Mutating a nanobody against the sensory rhodopsin transducer

The target was the sensory rhodopsin transducer from the Terrabacteria group.

Target sequence: MPEGHGHRVWIIPDGYIPSTSSDAIGPSGYISHESLCILNDGTEPAHCTLDIFFEDREPIKGIKFTVDAERSLHLRLDKLTADDGSPLIPRDTCYSLRITSDRNIVVQHSRLDVTQPNEALFTTIAYHAD

Starting nanobody sequence: QVQLVESGGGVVQPGRSLRLSCAASGSKSILLEMGWYRQAPGKQRELVASINLLSWTPNYADSVKGRFTISRDNSKNTMYLQMNSLKPEDTAVYYCYAAKRYFGSDFSAEDADYWGQGTQVTVSS

In silico complex, binder last:
Amino acid sequence: MPEGHGHRVWIIPDGYIPSTSSDAIGPSGYISHESLCILNDGTEPAHCTLDIFFEDREPIKGIKFTVDAERSLHLRLDKLTADDGSPLIPRDTCYSLRITSDRNIVVQHSRLDVTQPNEALFTTIAYHAD
Amino acid sequence: QVQLVESGGGVVQPGRSLRLSCAASGSKSILLEMGWYRQAPGKQRELVASINLLSWTPNYADSVKGRFTISRDNSKNTMYLQMNSLKPEDTAVYYCYAAKRYFGSDFSAEDADYWGQGTQVTVSS
């Protein structure tokens, strides 16, 4: 098929990675984190850009990546780092995301919060702005 | 500028193991892919293993699947290649690379932004 499903501009207004001592792990074996899950069901690669916006500092723009034709890509926002190992998104910091693409994609956002023993998970399809 | 420094190469007998390291340092550049190429004498560089730094998903050449494992230390921005069950055909200079973009399956050597100087691995019987 020539064109995939979805849209080319996606917004996630509410990003937040809870602080954890990393060893406060529930039965899941995970630490608190957030993920983007992106599907390209089209027949062409989708060339994408991630922009990160904050309440109190300049945005980080121009993070470029590709989602292959007929593939998904699962991105861990807590693992985005600069070349010195520092995180791009500090924990306990509100942020928003904009994903743009030259092809249709579908974007989902999720959070796992293990700061309490019962652990909390939520997920949503991102807002498409085109 | 990002500098990549490899270490861990050497001479080993077939069936033995080596672990290569690639330490990244320099200016604050966002890296989205890292990996290893190798080059045997008289051959072109070939991809050995890569890791997608968006999802931490590894990819391996068929010739090394099940024997080699790529991993990354978050705290040190260091990538490792654990090479088990080494064979004489694994003899090569191993180069680490990094890219500021994630290219997916279309990646080629020309897409890398940074290269290490290489470390020799020799598997001799």

All structures and binding changes described here were predicted by a computational model, and none was observed in an experiment.

Step 1 made K28G/F103Y/D106G in the binder. Lys28 had rested against target Ala82 and Asp84, while Phe103 had grazed target Thr66 and Asp68, and Asp106 target Pro45. Predicted binding deteriorated sharply, and the starting design remained the running best. The variant could not be placed reliably on the target, and the modest contacts of the old residues did not explain so large a loss.

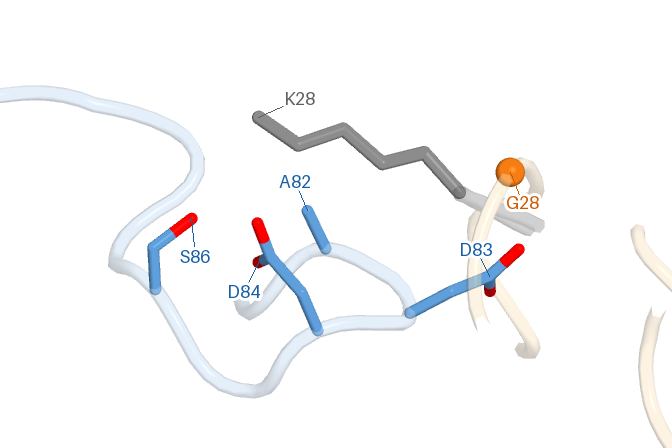
Binder mutation K28G, with the old side chain in gray, the new residue in orange, and target Ala82, Asp83 and Asp84 in blue. These views use one predicted model apiece and draw its polar contacts as dashes; the discussion ignores those that don't recur across predictions.

Step 2 tried G26H/L32Y/L54M. Gly26 had brushed target Asp83, and Leu32 had leaned on target Ile63. Leu54, in CDR2, had packed against target Phe65 and Leu75 and shared a backbone hydrogen bond with target Arg76. The variant was predicted to be strongly affinity-lowering, with no dependable pose. The two leucines may have fitted this hydrophobic surface in a way that longer side chains could not.

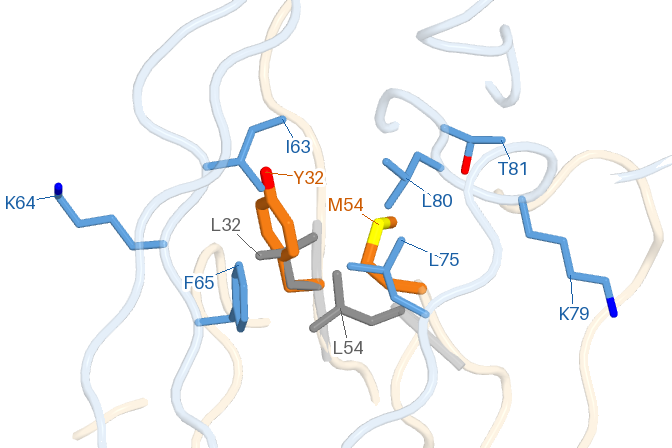
L54M and L32Y overlaid on the earlier pose, near target Ile63, Phe65 and Leu75.

Step 3 introduced N52L/L54I/Y102G. Asn52 had skimmed target Leu73, and Leu54 had sat on target Phe65 and Leu75. Tyr102, in CDR3, had paired its backbone with target Lys64 and Thr66 and packed against target Phe65 and Leu73. Modelled association was heavily disfavored relative to the running best, and no clear pose emerged. Glycine may have loosened the backbone pairing, or isoleucine's branching may have fitted poorly.

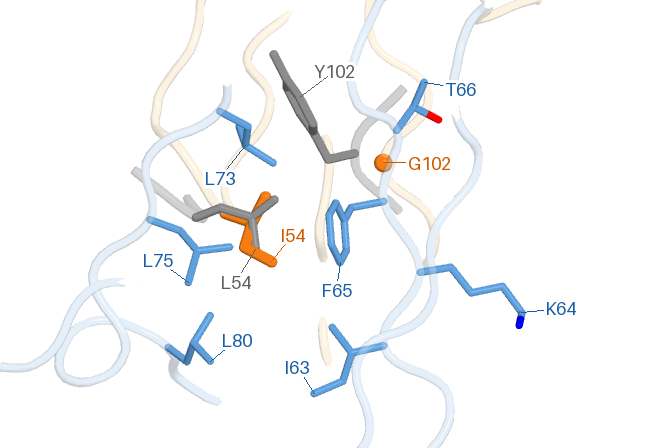
L54I and Y102G beside target Lys64, Phe65, Thr66, Leu73 and Leu75.

Step 4 tested S29T/R101Y/F103Y. Ser29, in CDR1, had hydrogen-bonded through its backbone to target Asp83. In CDR3, Arg101 had lain against target Lys64, and Phe103 had grazed target Thr66 and Asp68. The mutations strengthened predicted binding, and all three were carried forward. The new residues kept those contacts, although binder Tyr102 lost a hydrogen bond to target Thr66. Removing a positive charge beside the target lysine plausibly helped, but that mutation was not tested alone.

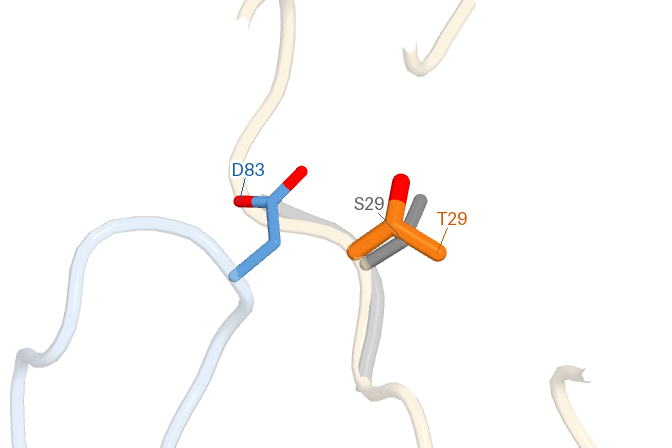
S29T beside target Asp83.

Step 5 made T29I/I30S/Y101W. Thr29 had bonded to target Asp83, Ile30 had nestled against target Ile63 and Leu88, and Tyr101 had touched target Lys64. By the model's reckoning, this variant was a much weaker binder than the running best. Its placement was uncertain, but one possible cost was trading the hydrophobic bulk of Ile30 for a small, polar serine.

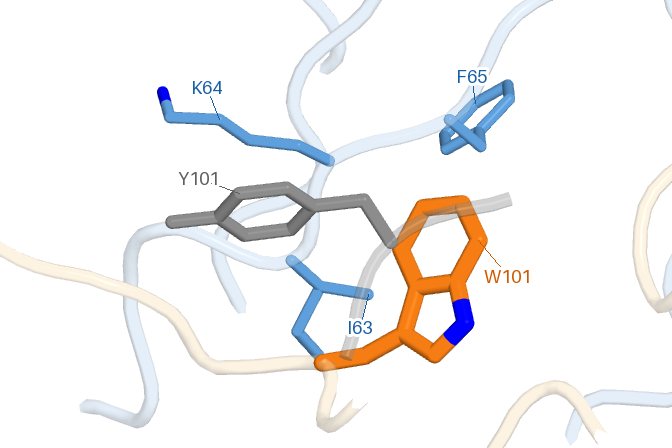
Y101W overlaid on the earlier pose, near target Ile63, Lys64 and Phe65.

Step 6 tried S27E/L54Q/S105Y. Ser27 had lightly touched target Asp83, Leu54 had covered target Phe65 and Leu75, and Ser105 had hydrogen-bonded to target Asp68. In short, the mutations greatly reduced computed binding. No reliable pose was found. A polar glutamine may have suited the hydrophobic patch poorly, and tyrosine may have been too large to stand in for serine.

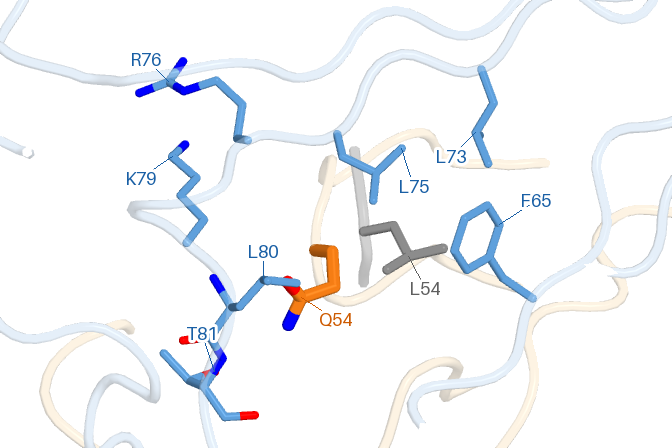
L54Q overlaid on the earlier pose, near target Phe65, Leu75 and Arg76.

Step 7 introduced K28G/Y101E. In the running best, Lys28 had rested on target Asp84 and Tyr101 on target Lys64. Predicted binding improved, and this variant became the running best. Gly28 made a backbone hydrogen bond to target Asp83, while Glu101 stayed against target Lys64. Glycine may have let CDR1 turn toward the aspartate, and glutamate may have complemented the lysine's charge. K28G had also appeared in step 1, a reminder that a group's outcome cannot be assigned to each member.

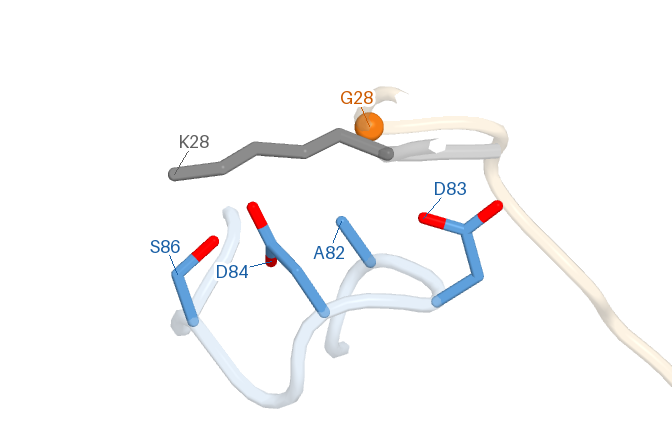
K28G beside target Ala82, Asp83 and Asp84.

Step 8 tested G28Y/I30F. The Gly28 backbone had bonded to target Asp83, and Ile30 had contacted target Ile63 and Leu88. The model classed the variant as strongly affinity-lowering and could not position it with confidence. Two aromatic rings may have crowded a loop that lay close to the target.

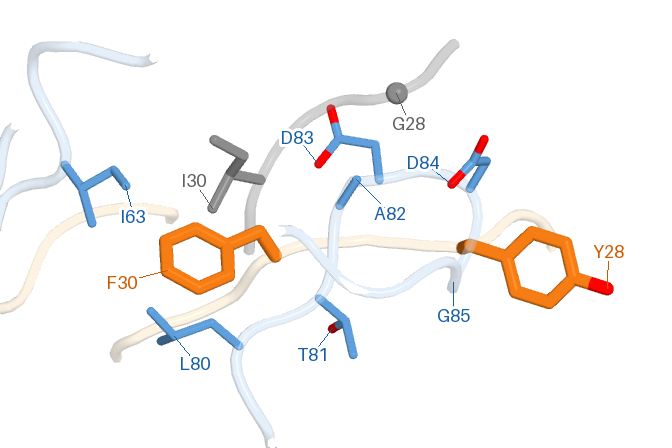
I30F and G28Y near target Ile63, Ala82, Asp83 and Asp84.

Step 9 made G26H/I30Y/S105H. Gly26 had brushed target Asp83, Ile30 had packed against target Ile63 and Leu88, and Ser105 had bonded to target Asp68. Computed association was heavily disfavored relative to the running best. Yet Tyr30 and His105 kept the old contacts, His26 bonded to the backbone of target Asp83 and Asp84, and binder Ser27 gained a bond to target Asp83. The contacts did not explain the result, so a busier interface was no guarantee of a better prediction.

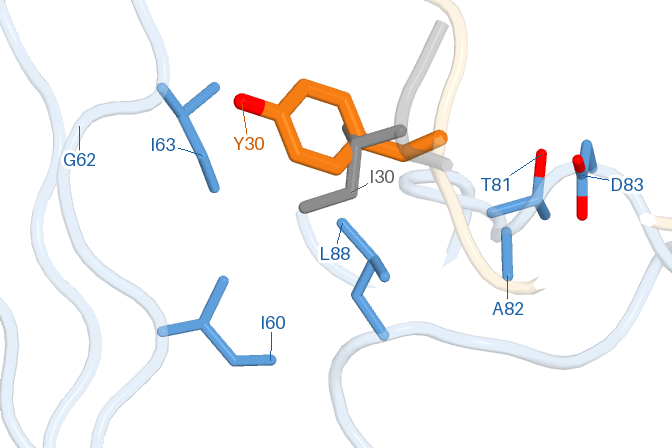
I30Y among target Ile60, Ile63 and Leu88.

Step 10 tried L53Q/Y102N/D106E. Leu53 had skimmed target Lys79 and Leu80, and Asp106 target Pro45. Tyr102 had paired with target Lys64 and Thr66 and lain on target Phe65 and Leu73. The mutations left predicted binding about as it was and were not kept. Gln53 had no steady partner, while Glu106 reached target Pro45 and His47. Asn102 lost target Leu73 but retained the backbone pairing and the contact with target Phe65, suggesting that the pairing mattered more than the tyrosine ring.

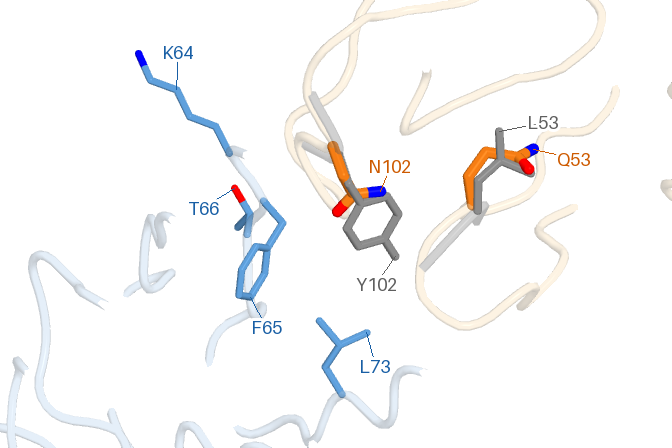
Y102N and L53Q, with target Lys64, Phe65, Thr66 and Leu73.

Step 11 introduced S27D/L31A/L54K. Ser27 had grazed target Asp83, Leu31 had pressed against it, and Leu54 had sat on target Phe65 and Leu75. The model judged this variant a far weaker binder than the running best and gave no trustworthy pose. Burying a lysine on hydrophobic residues was probably costly, and the new aspartate may have repelled target Asp83.

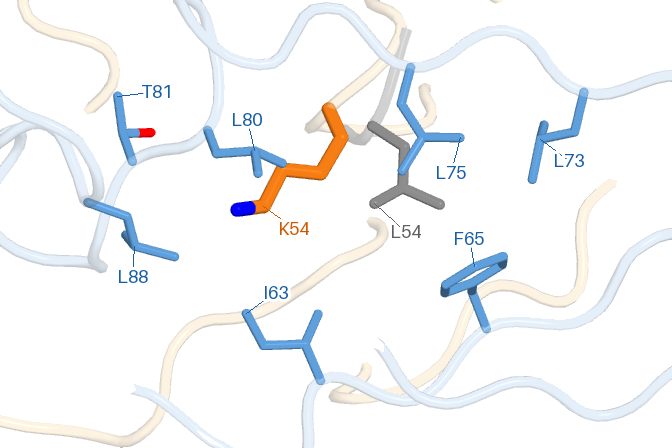
L54K overlaid on the earlier pose, near target Phe65, Leu73 and Leu75.

Step 12 tested T29S/K100A/E101H. Thr29 had bonded to target Asp83, while Glu101 had lain against target Lys64 and Lys100 had only just reached it. The net effect was a steep reduction in expected binding, with the pose unresolved. Losing the negative charge near the target lysine may have contributed, although uncharged tyrosine had been tolerated there, so the size of the drop remained unexplained.

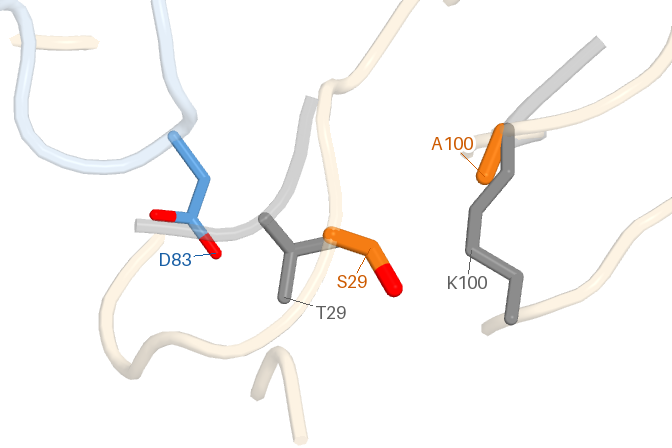
T29S and K100A overlaid on the earlier pose, with target Asp83.

Step 13 made I30M/L32N/N52S. Ile30 and Leu32 had both touched target Ile63, with Ile30 also reaching target Leu88, and Asn52 had skimmed target Leu73. Modelled binding deteriorated severely, and the variant had no convincing placement. A polar asparagine at position 32 was probably a poor partner for the target isoleucine.

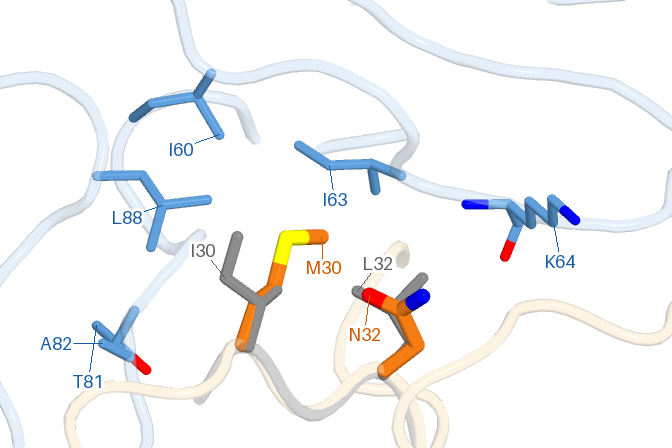
I30M and L32N overlaid on the earlier pose, near target Ile60, Ile63 and Leu88.

Step 14 tried I30L/L32N/Y103I. Ile30 and Leu32 had shared target Ile63, and Tyr103 had made glancing contact with target Thr66 and Asp68. The variant was computed to be strongly affinity-lowering, again without a reliable pose. Sharing L32N with the previous step cast suspicion on that mutation, but Ile30 had changed both times too.

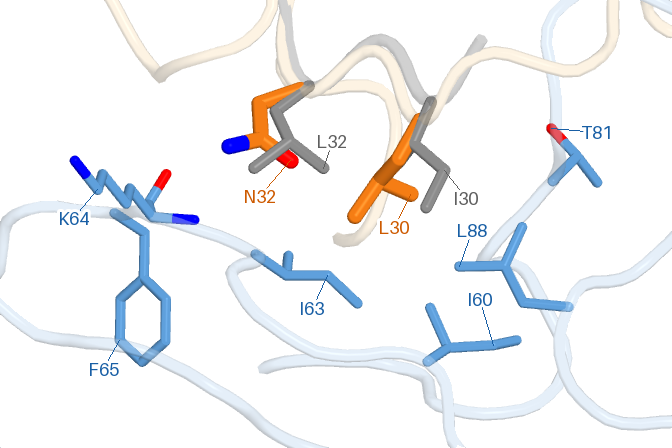
I30L and L32N overlaid on the earlier pose, near target Ile63, Phe65 and Leu88.

Step 15 introduced T29S/K100S/Y102E. Thr29 had bonded to target Asp83, Lys100 had brushed target Lys64, and Tyr102 had paired with the target strand while covering target Phe65 and Leu73. Predicted association was strongly disfavored relative to the running best, and no firm pose emerged. A charge at position 102 may have suited those nonpolar neighbors less than asparagine did. However, step 12 had also carried T29S and removed Lys100, so either could have mattered.

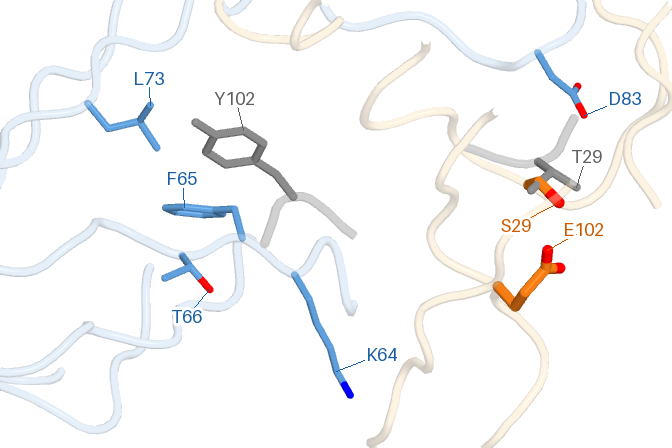
Y102E and T29S overlaid on the earlier pose, with target Phe65, Leu73 and Asp83.

Step 16 tested L31F/D106G/A109E. Leu31 had pressed on target Asp83, Asp106 had grazed target Pro45, and Ala109 had had no lasting target contact. The mutations strengthened computed binding and entered the running best. Phe31 stayed on target Asp83, and binder Gly26 and Ser27 gained hydrogen bonds to it, while binder Val2 lost touch with it and binder Ile30 left target Ile63. Gly106 and Glu109 made no steady contacts. Phenylalanine may have resettled CDR1, though indirect CDR3 effects were also possible. The running best now held every mutation from step 1, suggesting that their effect depended on the surrounding sequence.

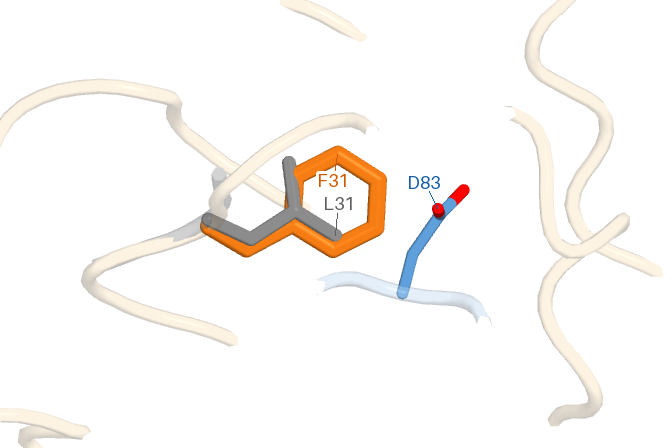
L31F beside target Asp83.

Step 17 made G26Y/L54Q/Y103L. The Gly26 backbone had bonded to target Asp83, Leu54 had covered target Phe65 and Leu75, and Tyr103 had skimmed target Thr66 and Asp68. By the model's estimate, the variant bound far more weakly than the running best, and its position was uncertain. Glutamine may again have mismatched the hydrophobic patch, or tyrosine may have distorted CDR1.

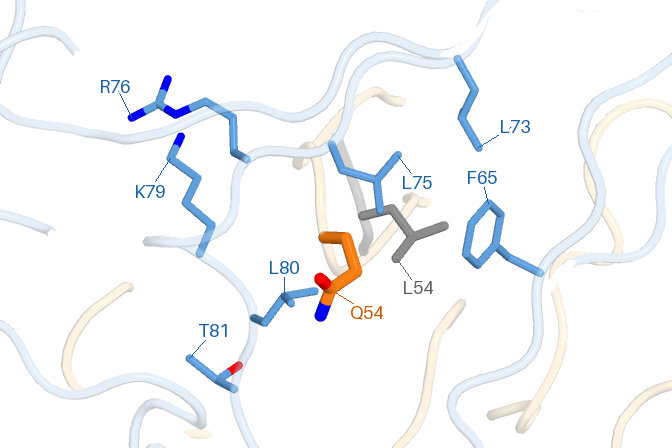
L54Q overlaid on the earlier pose, near target Phe65, Leu73 and Leu75.

Step 18 tried L54Y/S105P. Leu54 had packed against target Phe65 and Leu75, and Ser105 had bonded to target Asp68 through both backbone and side chain. Put simply, the pair greatly reduced predicted binding, and it was not kept. No dependable pose was obtained. Tyrosine may have been too bulky, while proline, lacking both a backbone NH and a hydroxyl, probably could not reproduce serine's bonds.

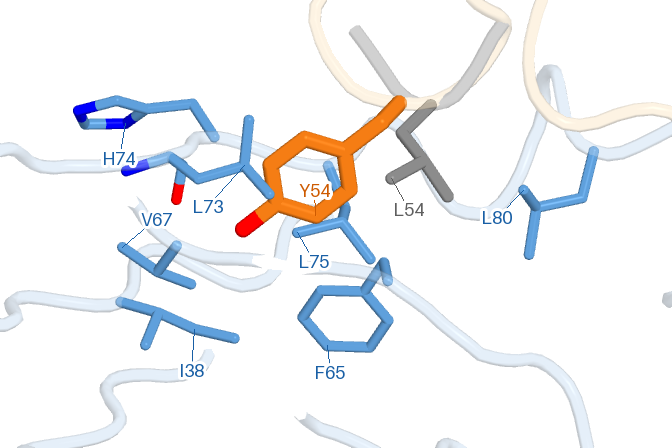
L54Y overlaid on the earlier pose, near target Phe65, Val67, Leu73 and Leu75.

The overall best design came from step 16 and differed from the start by K28G/S29T/L31F/R101E/F103Y/D106G/A109E. It was predicted to bind far better than the starting nanobody, with a confidently modelled interface.

Final sequence: QVQLVESGGGVVQPGRSLRLSCAASGSGTIFLEMGWYRQAPGKQRELVASINLLSWTPNYADSVKGRFTISRDNSKNTMYLQMNSLKPEDTAVYYCYAAKEYYGSGFSEEDADYWGQGTQVTVSS

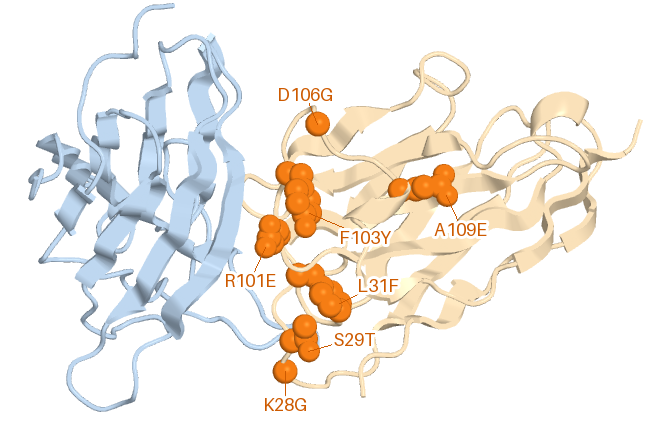
The whole final complex, with the target in pale blue, the binder in pale orange, and side chains that differ from the start as orange spheres.

The predictions favored a CDR1 that wrapped target Asp83 in hydrogen bonds, mostly from the backbone of binder residues 26 to 29. Small residues suited that stretch, with Phe31 and framework Asn77 packed alongside. They also favored keeping the binder's aliphatic side chains on the target's hydrophobic surface: Ile30 on target Leu88, Leu32 on target Ile63, and Leu54 on target Phe65 and Leu75. In CDR3, the preferred arrangement put Glu101 beside target Lys64, an uncharged residue 102 in backbone pairing with target Lys64 and Thr66, and the small hydroxyl side chain of Ser105 at target Asp68.

The predictions argued against bulky residues at binder positions 26 and 28, polar or charged groups on the hydrophobic surface, glycine or glutamate at 102, and rings at 105. Every variant that replaced Ile30, Leu32 or Leu54, even conservatively, was predicted to bind far worse. Because mutations always came in groups, these preferences remained inferences from combinations rather than verdicts on single residues.